The starting design is an antibody Fv that sits across loops and helices of its target, a Cro/C1-type HTH DNA-binding domain-containing protein from Lachnospiraceae bacterium XBB1006. All structures and binding effects here are computed, not measured.

Target: MAEDFISKRIQQILSERNWSTYRLVKECGCSRNSVYNAVSGEHDIQVSTLFSICEALNITVTEFFHADPETEIVKTEQEKLLLQSFRSMGEDSRLRMMGYVQALADEENRKRDK

Starting design: VH: QVQLQQSRAELARPGASVKMSCKASGYTFTSYAIQWVKQRPGQALEWIGYIKPYSGTTKNNQKFKDKATLTADKSSSTAYMQLSSLTSDDSAVYYCARIRSDDAYWGQGTTLTVSS VL: DIVLTQSPAILSVTPGDSVSLSCRASQSIEEALHWYQQRSHESPRLLITYANFLASGIPSRFSGNGSGTDFTLNINSVETEDFGMYFCQQVYDYPKTFGGGTKLEIK

Folding the sequences together gives this model.
Amino acid sequence: MAEDFISKRIQQILSERNWSTYRLVKECGCSRNSVYNAVSGEHDIQVSTLFSICEALNITVTEFFHADPETEIVKTEQEKLLLQSFRSMGEDSRLRMMGYVQALADEENRKRDK
Amino acid sequence: QVQLQQSRAELARPGASVKMSCKASGYTFTSYAIQWVKQRPGQALEWIGYIKPYSGTTKNNQKFKDKATLTADKSSSTAYMQLSSLTSDDSAVYYCARIRSDDAYWGQGTTLTVSS
Amino acid sequence: DIVLTQSPAILSVTPGDSVSLSCRASQSIEEALHWYQQRSHESPRLLITYANFLASGIPSRFSGNGSGTDFTLNINSVETEDFGMYFCQQVYDYPKTFGGGTKLEIK
Repeated sequence: MAEDFISKRIQQILSERNWSTYRLVKECGCSRNSVYNAVSGEHDIQVSTLFSICEALNITVTEFFHADPETEIVKTEQEKLLLQSFRSMGEDSRLRMMGYVQALADEENRKRDK
Repeated sequence: QVQLQQSRAELARPGASVKMSCKASGYTFTSYAIQWVKQRPGQALEWIGYIKPYSGTTKNNQKFKDKATLTADKSSSTAYMQLSSLTSDDSAVYYCARIRSDDAYWGQGTTLTVSS
Repeated sequence: DIVLTQSPAILSVTPGDSVSLSCRASQSIEEALHWYQQRSHESPRLLITYANFLASGIPSRFSGNGSGTDFTLNINSVETEDFGMYFCQQVYDYPKTFGGGTKLEIK
């Protein structure tokens, strides 16, 4: 399991972006051999290769290893402010906010369905 | 210098088993997969599988899953392939190799002759 | 399994000629194709990886191109040591299948 994680994670990200390994090679500042080896998983890779791949994919090392769908990474100052505001509220205010968020989300989904 | 030294030629009877070896030197054995390839006389190469020596993890061609068993001994830097239930179709040269995207190193081959 | 079909089966040339060897895959393998040379009674020798990357120590008269299903190995100005068998191998999916080979022989 753990020994294949790096190659499988790279393959997953490339698939999600519809990138070929060749595109990753072109974006990466590391050698072609290092990138192809990292994707195949047949040989050990250096940590510096992993960092270069993350840079080419424009993700952090934390995001690379984040496999748990139950957690989210806060990416923007808007998201951070929203979360901080929510945490500062009392329970009644949190419930009202969640109701409002759901109503807005439902409205947005109805627009896409038209 | 990277070297893969294979065991000597084998002569076997149908139904027997043989175990051939591939001794690696000149590099960190546990960091690289060892591939195994079959070649019957005058014929193309067939991929058998690979082993990752650190974990013992293998990937096998389904054609060979009941024929070839790949193992490795980290302490002696040696990969092994055992062929079972031999038939005349198993008569071939067998290669081990370390294949990367910028270089490859092949053993010299082990010839197996299965005669009835 | 992904089938690789090499053509021609035999190619007779004079030293100094330039040649192209073909390998066609039964489905797209992107660029995941390797080329090997095998002289009589020798182990295979890696020439090209991932369609067009020249392996370490291989002379620049060898080159490769292609992607998807159609691949070519080029030998510019064949030398006497170049005669022998040439195999392609796909590394896109398991099992890593080989082509049937092209024999390059002296005319």

Numbering is sequential along each chain. Binder residues are marked heavy or light; the rest are the target's. The heavy chain meets the loop residues Glu3, Glu42, His43 and Asp44, and reaches Asn33. The light chain covers Tyr22, Arg32 and Tyr36 on the helices and also contacts Glu42. Each round modifies the running best, initially this design.

With heavy Ser55 to Arg, Thr57 to Ala, Ile99 to Ser and Asp102 to Lys, is binding tightened or loosened?

Prediction: Greatly loosened, by the look of it. Heavy Ser55 and Thr57 normally hydrogen-bond to Glu3, heavy Ile99 makes a backbone hydrogen bond with His43, and heavy Asp102 rests against Asn33. Removing the hydroxyls beside Glu3 may hurt, but the variant cannot be placed reliably. The starting design stays.

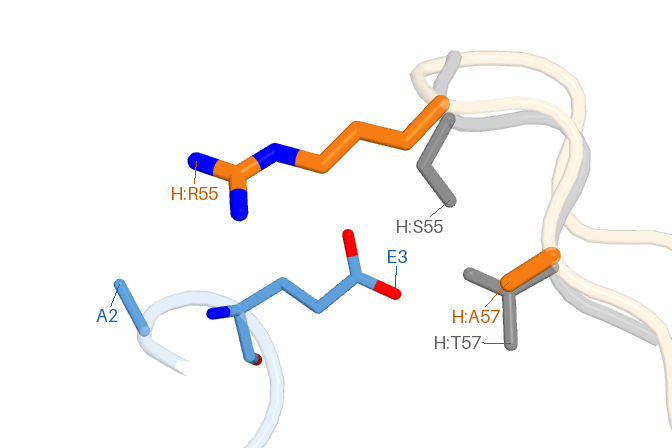
Heavy Ser55 to Arg and Thr57 to Ala, overlaid on the earlier pose near Ala2 and Glu3, with old side chains gray, new ones orange and target residues blue. Dashes in these pictures mark polar contacts in a single prediction; some don't hold up in repeat predictions, and the text doesn't count them.

What's the verdict on heavy Tyr54 to Arg and Arg100 to Tyr?

Prediction: Favourable: binding improves. Heavy Tyr54 has no lasting contact, whereas arginine forms salt bridges with Glu3 and Asp44. Heavy Tyr100 keeps its predecessor's His43 contact and adds Asn37. Elsewhere, light Glu31 pairs with Arg32 and light Tyr50 settles against Arg32 and Asn33, though heavy Ser101 loses a hydrogen bond to Asn33. Positive charge plausibly suits the acidic patch, but neither substitution is tested alone. Both enter the running best.

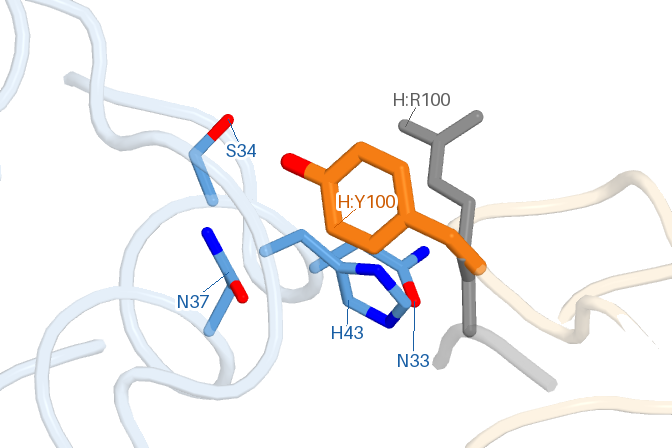
Heavy Arg100 to Tyr, with Asn33, Asn37 and His43.

Should light Phe53 to Trp and Tyr94 to Arg go into affinity maturation?

Prediction: No; they seem to undermine binding. Light Phe53 lies against Arg32 and light Tyr94 hydrogen-bonds to Glu42, but neither replacement holds a contact. An opposite charge near Glu42 evidently does not guarantee a salt bridge. Heavy Ala33 also loses its backbone bond to Glu42.

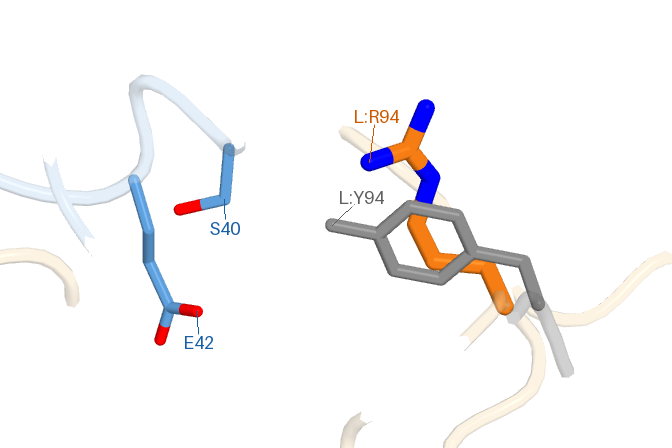
Light Tyr94 to Arg, with Ser40 and Glu42.

Do heavy Ser31 to Pro, Ala33 to Lys and Tyr100 to Arg, plus light Tyr50 to Phe, tighten or loosen binding?

Prediction: They appear to loosen it sharply, leaving no dependable pose. In the running best, heavy Ser31 and Ala33 bond backbone to backbone with Asp44 and Glu42, a close fit that proline or a long lysine could disturb. The tyrosines contacting His43 and Arg32 change too, so the cause is uncertain.

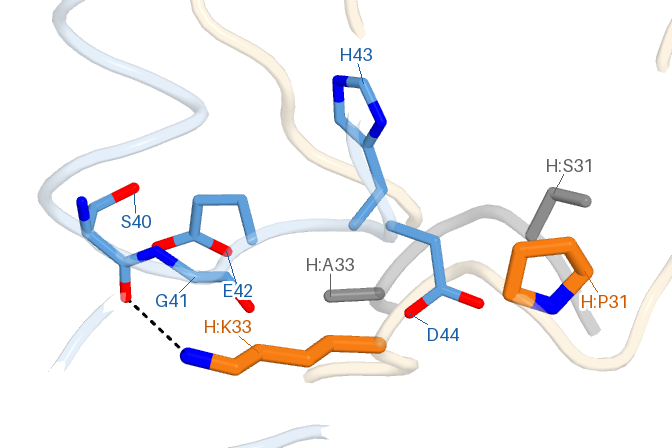
Heavy Ala33 to Lys and Ser31 to Pro, beside the target stretch from Ser40 to Asp44.

What's the verdict on heavy Arg54 to Met and Ile99 to Trp?

Prediction: Unfavourable, with weaker binding. Methionine cannot reproduce the salt bridges to Glu3 and Asp44, and tryptophan may crowd the backbone bond to His43. Both explanations are tentative, since the variant's placement is unclear.

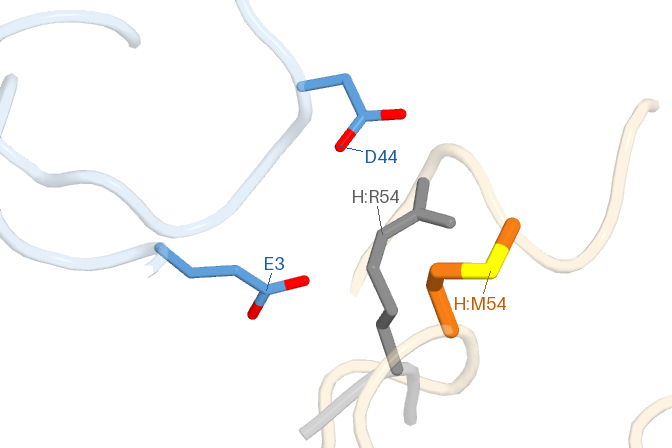
Heavy Arg54 to Met, with Glu3 and Asp44.

Should heavy Tyr50 to Trp and light Tyr50 to Gly be carried forward?

Prediction: No; they seem to undermine binding badly, and no trustworthy pose emerges. Glycine removes the ring covering Arg32, Asn33 and Tyr36, while tryptophan enlarges the one against Glu42. Either a gap or crowding could be responsible.

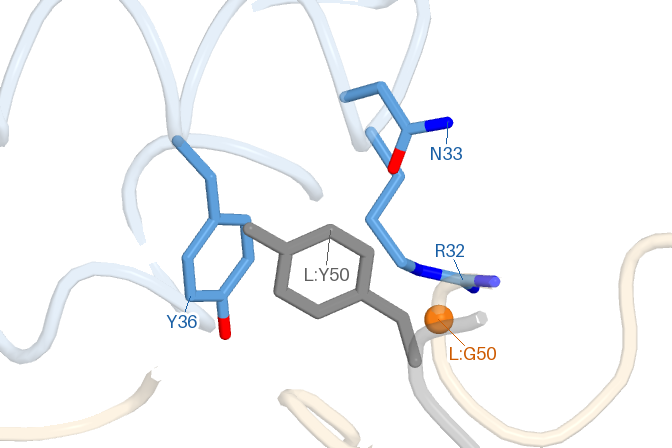
Light Tyr50 to Gly, with Arg32, Asn33 and Tyr36.

With heavy Ile99 to His and Tyr100 to Asn, is binding tightened or loosened?

Prediction: Seemingly neither. Heavy His99 retains the backbone bond to His43, and heavy Asn100 still touches His43, though no longer Asn37. These surviving contacts may suffice, even as heavy Ala33 loses its own bond to His43. The running best is unchanged.

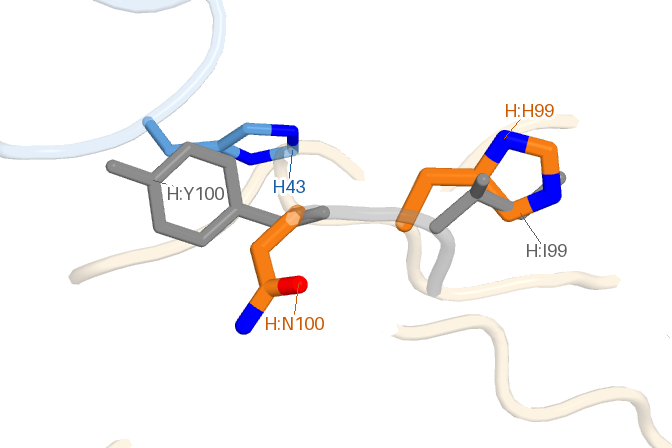
Heavy Tyr100 to Asn and Ile99 to His near His43, with the old binder overlaid on the new pose.

What's the verdict on heavy Ser55 to Gly and light Tyr50 to Val?

Prediction: Unfavourable: binding weakens. Glycine lacks the hydroxyl that bonds to Glu3, and valine is probably too short to span Arg32, Asn33 and Tyr36 as tyrosine does. There is no reliable pose to confirm either idea.

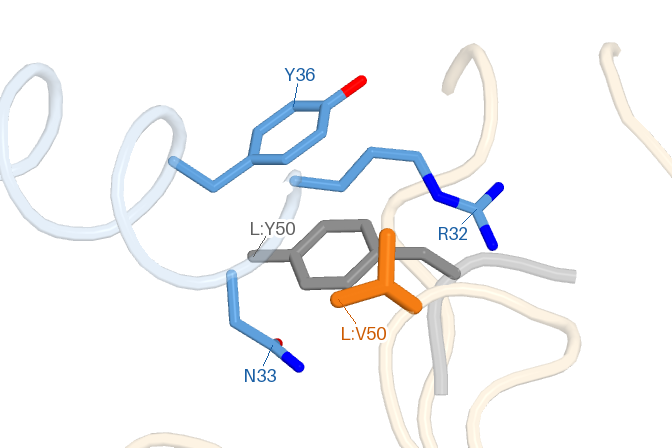
Light Tyr50 to Val, with Arg32, Asn33 and Tyr36.

Should heavy Ala33 to Pro and light Glu30 to Ile be kept?

Prediction: No; binding seems far weaker, and the pose is unresolved. Light Glu30 only grazes the target around Tyr22, whereas heavy Ala33 makes backbone bonds with Glu42 and His43. Proline, which has no amide hydrogen to donate, is the likelier culprit.

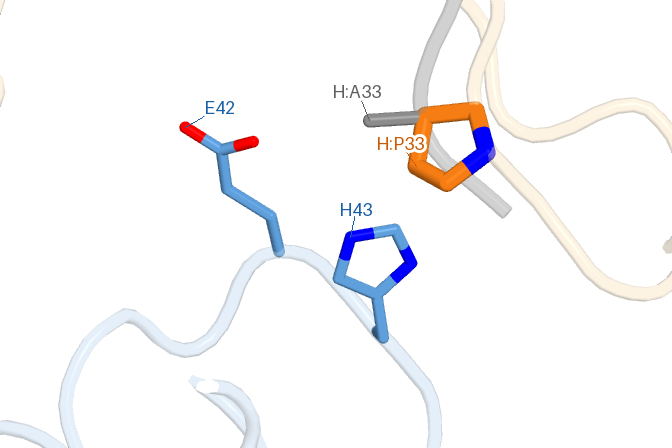
Heavy Ala33 to Pro, with Glu42 and His43.

With heavy Ser31 to Asp, Arg54 to Asn and Tyr100 to Lys, plus light Phe53 to Leu, is binding tighter or looser?

Prediction: Looser, it appears. Heavy Asp31 keeps the backbone bond to Asp44 but brings a like charge beside it, while heavy Asn54 gives up the salt bridges. Heavy Lys100 still meets His43, but light Leu53 leaves Arg32. Poorer charge matching plausibly outweighs the heavy chain's new contacts with Asn33.

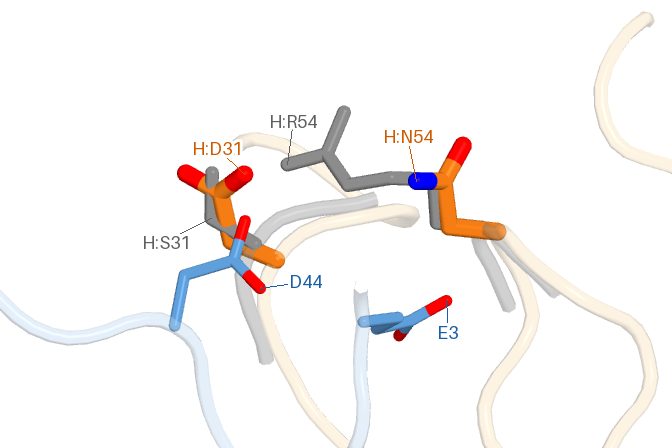
Heavy Ser31 to Asp and Arg54 to Asn, with Glu3 and Asp44.

What's the verdict on heavy Ser31 to Arg, Tyr50 to Phe and Thr57 to Ser, plus light Asn52 to Val?

Prediction: Unfavourable, with weaker binding. Heavy Arg31 keeps the backbone bond to Asp44 but loses serine's side-chain bond without forming a salt bridge. Heavy Phe50 still meets Glu42, and heavy position 57 contributes little either way. Light Val52 cannot hydrogen-bond to Arg32, which switches its salt bridge from light Glu31 to heavy Asp102. The lost hydrogen bonds may explain the decline.

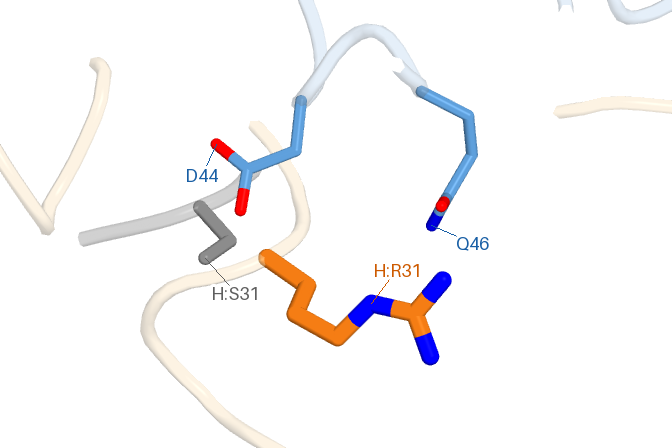
Heavy Ser31 to Arg, with Asp44 and Gln46.

Should heavy Tyr32 to Phe, Ile99 to Tyr and Tyr100 to Trp, plus light Tyr50 to Val, go forward?

Prediction: No; they seem to weaken binding severely. The original heavy residues all contact His43, where added bulk may not fit, and valine again removes the light chain's ring from the helix. Without a credible pose, this remains inference.

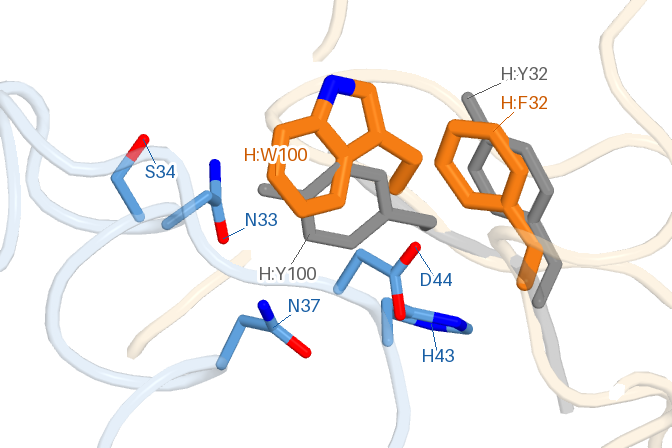
Heavy Tyr100 to Trp and Tyr32 to Phe, with Asn33, Asn37, His43 and Asp44.

With light Ala32 to Thr and Phe53 to Glu, is binding tightened or loosened?

Prediction: Tightened, by the look of it. Light Thr32 reaches Tyr36, where alanine has no stable contact. Light Glu53 replaces ring packing against Arg32 with a salt bridge, and light Glu30 now leans on Tyr22. Fuller packing and charge pairing may both help. Both substitutions join the running best.

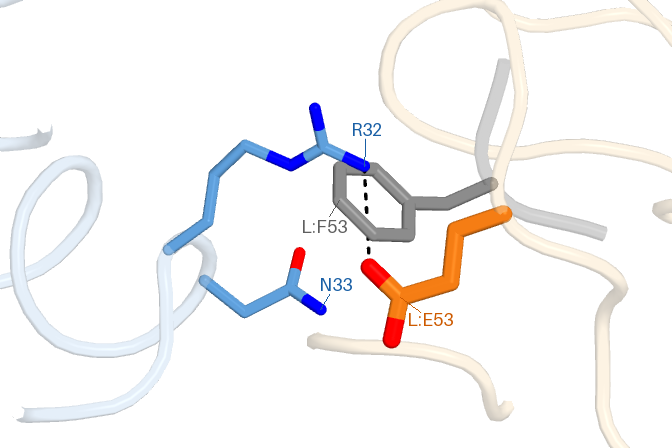
Light Phe53 to Glu, with Arg32 and Asn33.

What's the verdict on heavy Ser31 to Asn and light Tyr50 to Lys?

Prediction: Strongly unfavourable, with much weaker binding. The antibody adopts a different pose: heavy position 31 leaves Asp44 for Arg17, and light position 50 leaves Arg32, Asn33 and Tyr36 for Tyr22. Losing the ring, perhaps compounded by repulsion between lysine and Arg32, could drive the shift.

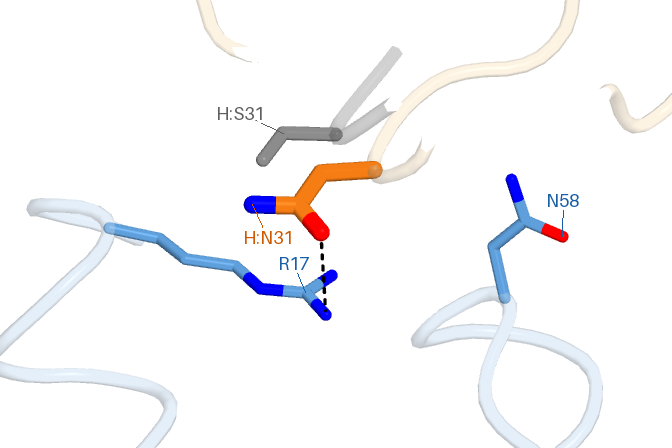
Heavy Ser31 to Asn near Arg17 and Asn58, with the old binder overlaid on the new pose.

Should heavy Ser31 to Gly, Ala33 to Ser, Lys52 to Arg and Ile99 to Pro be adopted?

Prediction: Yes; together they seem to boost binding. Heavy Gly31 retains just the backbone bond to Asp44, while heavy Ser33 adds hydrogen bonds to the Glu42 backbone. Heavy Arg52 bridges Glu3 and Asp44, where lysine bridges Glu3 and Asp4, and also lies against Glu42 and His43. Heavy Pro99 adds packing to the backbone bond with His43. A snugger fit around this loop is the likely benefit, though no single substitution can claim it. This becomes the running best.

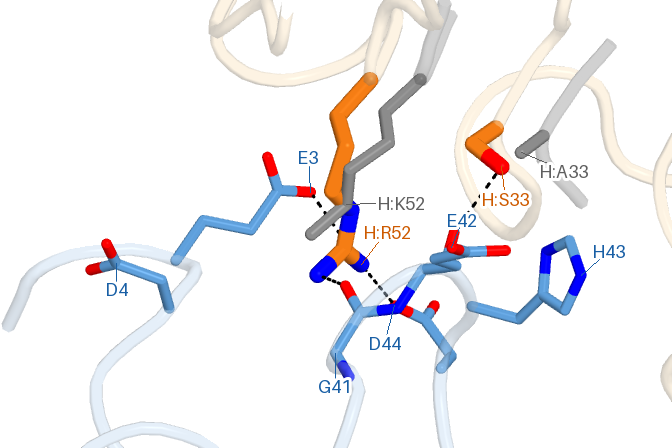
Heavy Lys52 to Arg and Ala33 to Ser, with Glu3, Asp4 and Gly41 through Asp44.

With heavy Tyr32 to Lys and light Glu53 to Tyr, is binding tightened or loosened?

Prediction: Loosened, seemingly. Heavy Lys32 still touches His43, but light Tyr53 merely rests against Arg32. Losing the salt bridge there is the most apparent explanation, and neither substitution is kept.

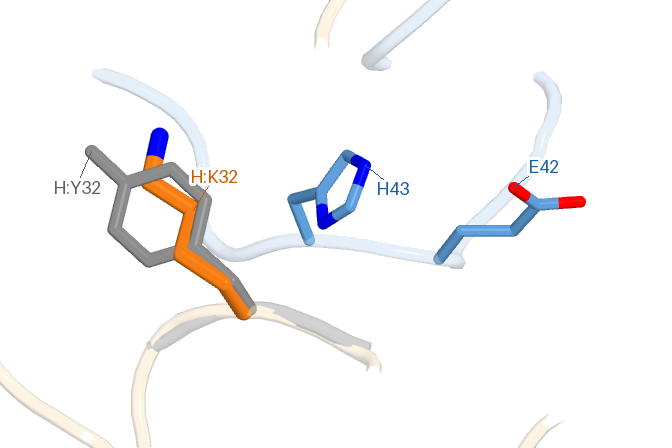
Heavy Tyr32 to Lys, with Glu42 and His43.

The best design overall is: VH: QVQLQQSRAELARPGASVKMSCKASGYTFTGYSIQWVKQRPGQALEWIGYIRPRSGTTKNNQKFKDKATLTADKSSSTAYMQLSSLTSDDSAVYYCARPYSDDAYWGQGTTLTVSS VL: DIVLTQSPAILSVTPGDSVSLSCRASQSIEETLHWYQQRSHESPRLLITYANELASGIPSRFSGNGSGTDFTLNINSVETEDFGMYFCQQVYDYPKTFGGGTKLEIK

It carries heavy Gly31, Ser33, Arg52, Arg54, Pro99 and Tyr100, with light Thr32 and Glu53. It is predicted to bind far better than the start, with moderate confidence in the modelled interface.

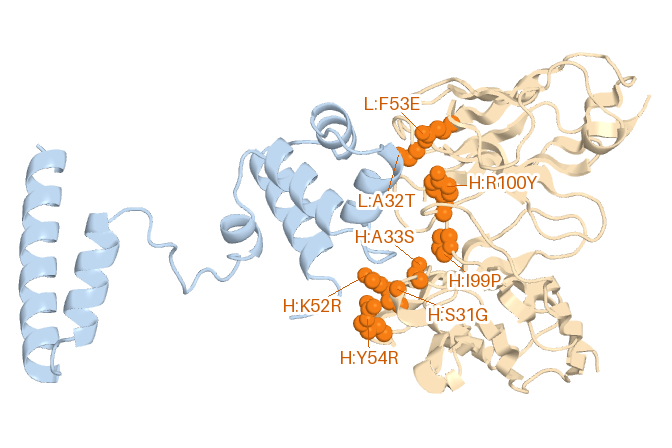
The final complex, with the target pale blue, the binder pale orange and side chains that differ from the start as orange spheres.

For this target, the predictions favour charges matched to each patch: arginines at heavy 52 and 54 facing Glu3 and Asp44, and glutamates at light 31 and 53 facing Arg32. Along the Glu42 to Asp44 loop, they favour small residues at heavy 31 and 33 that preserve backbone bonds, with heavy Pro99 against His43 and light Tyr94 and Lys96 holding Glu42. On the helix, they favour light Tyr50, with light Thr32 against Tyr36. Although substitutions are only tested in groups, the predictions argue against replacing light Tyr50, placing proline or lysine at heavy 33, putting the largest rings at heavy 99, or bringing negative charge beside Asp44.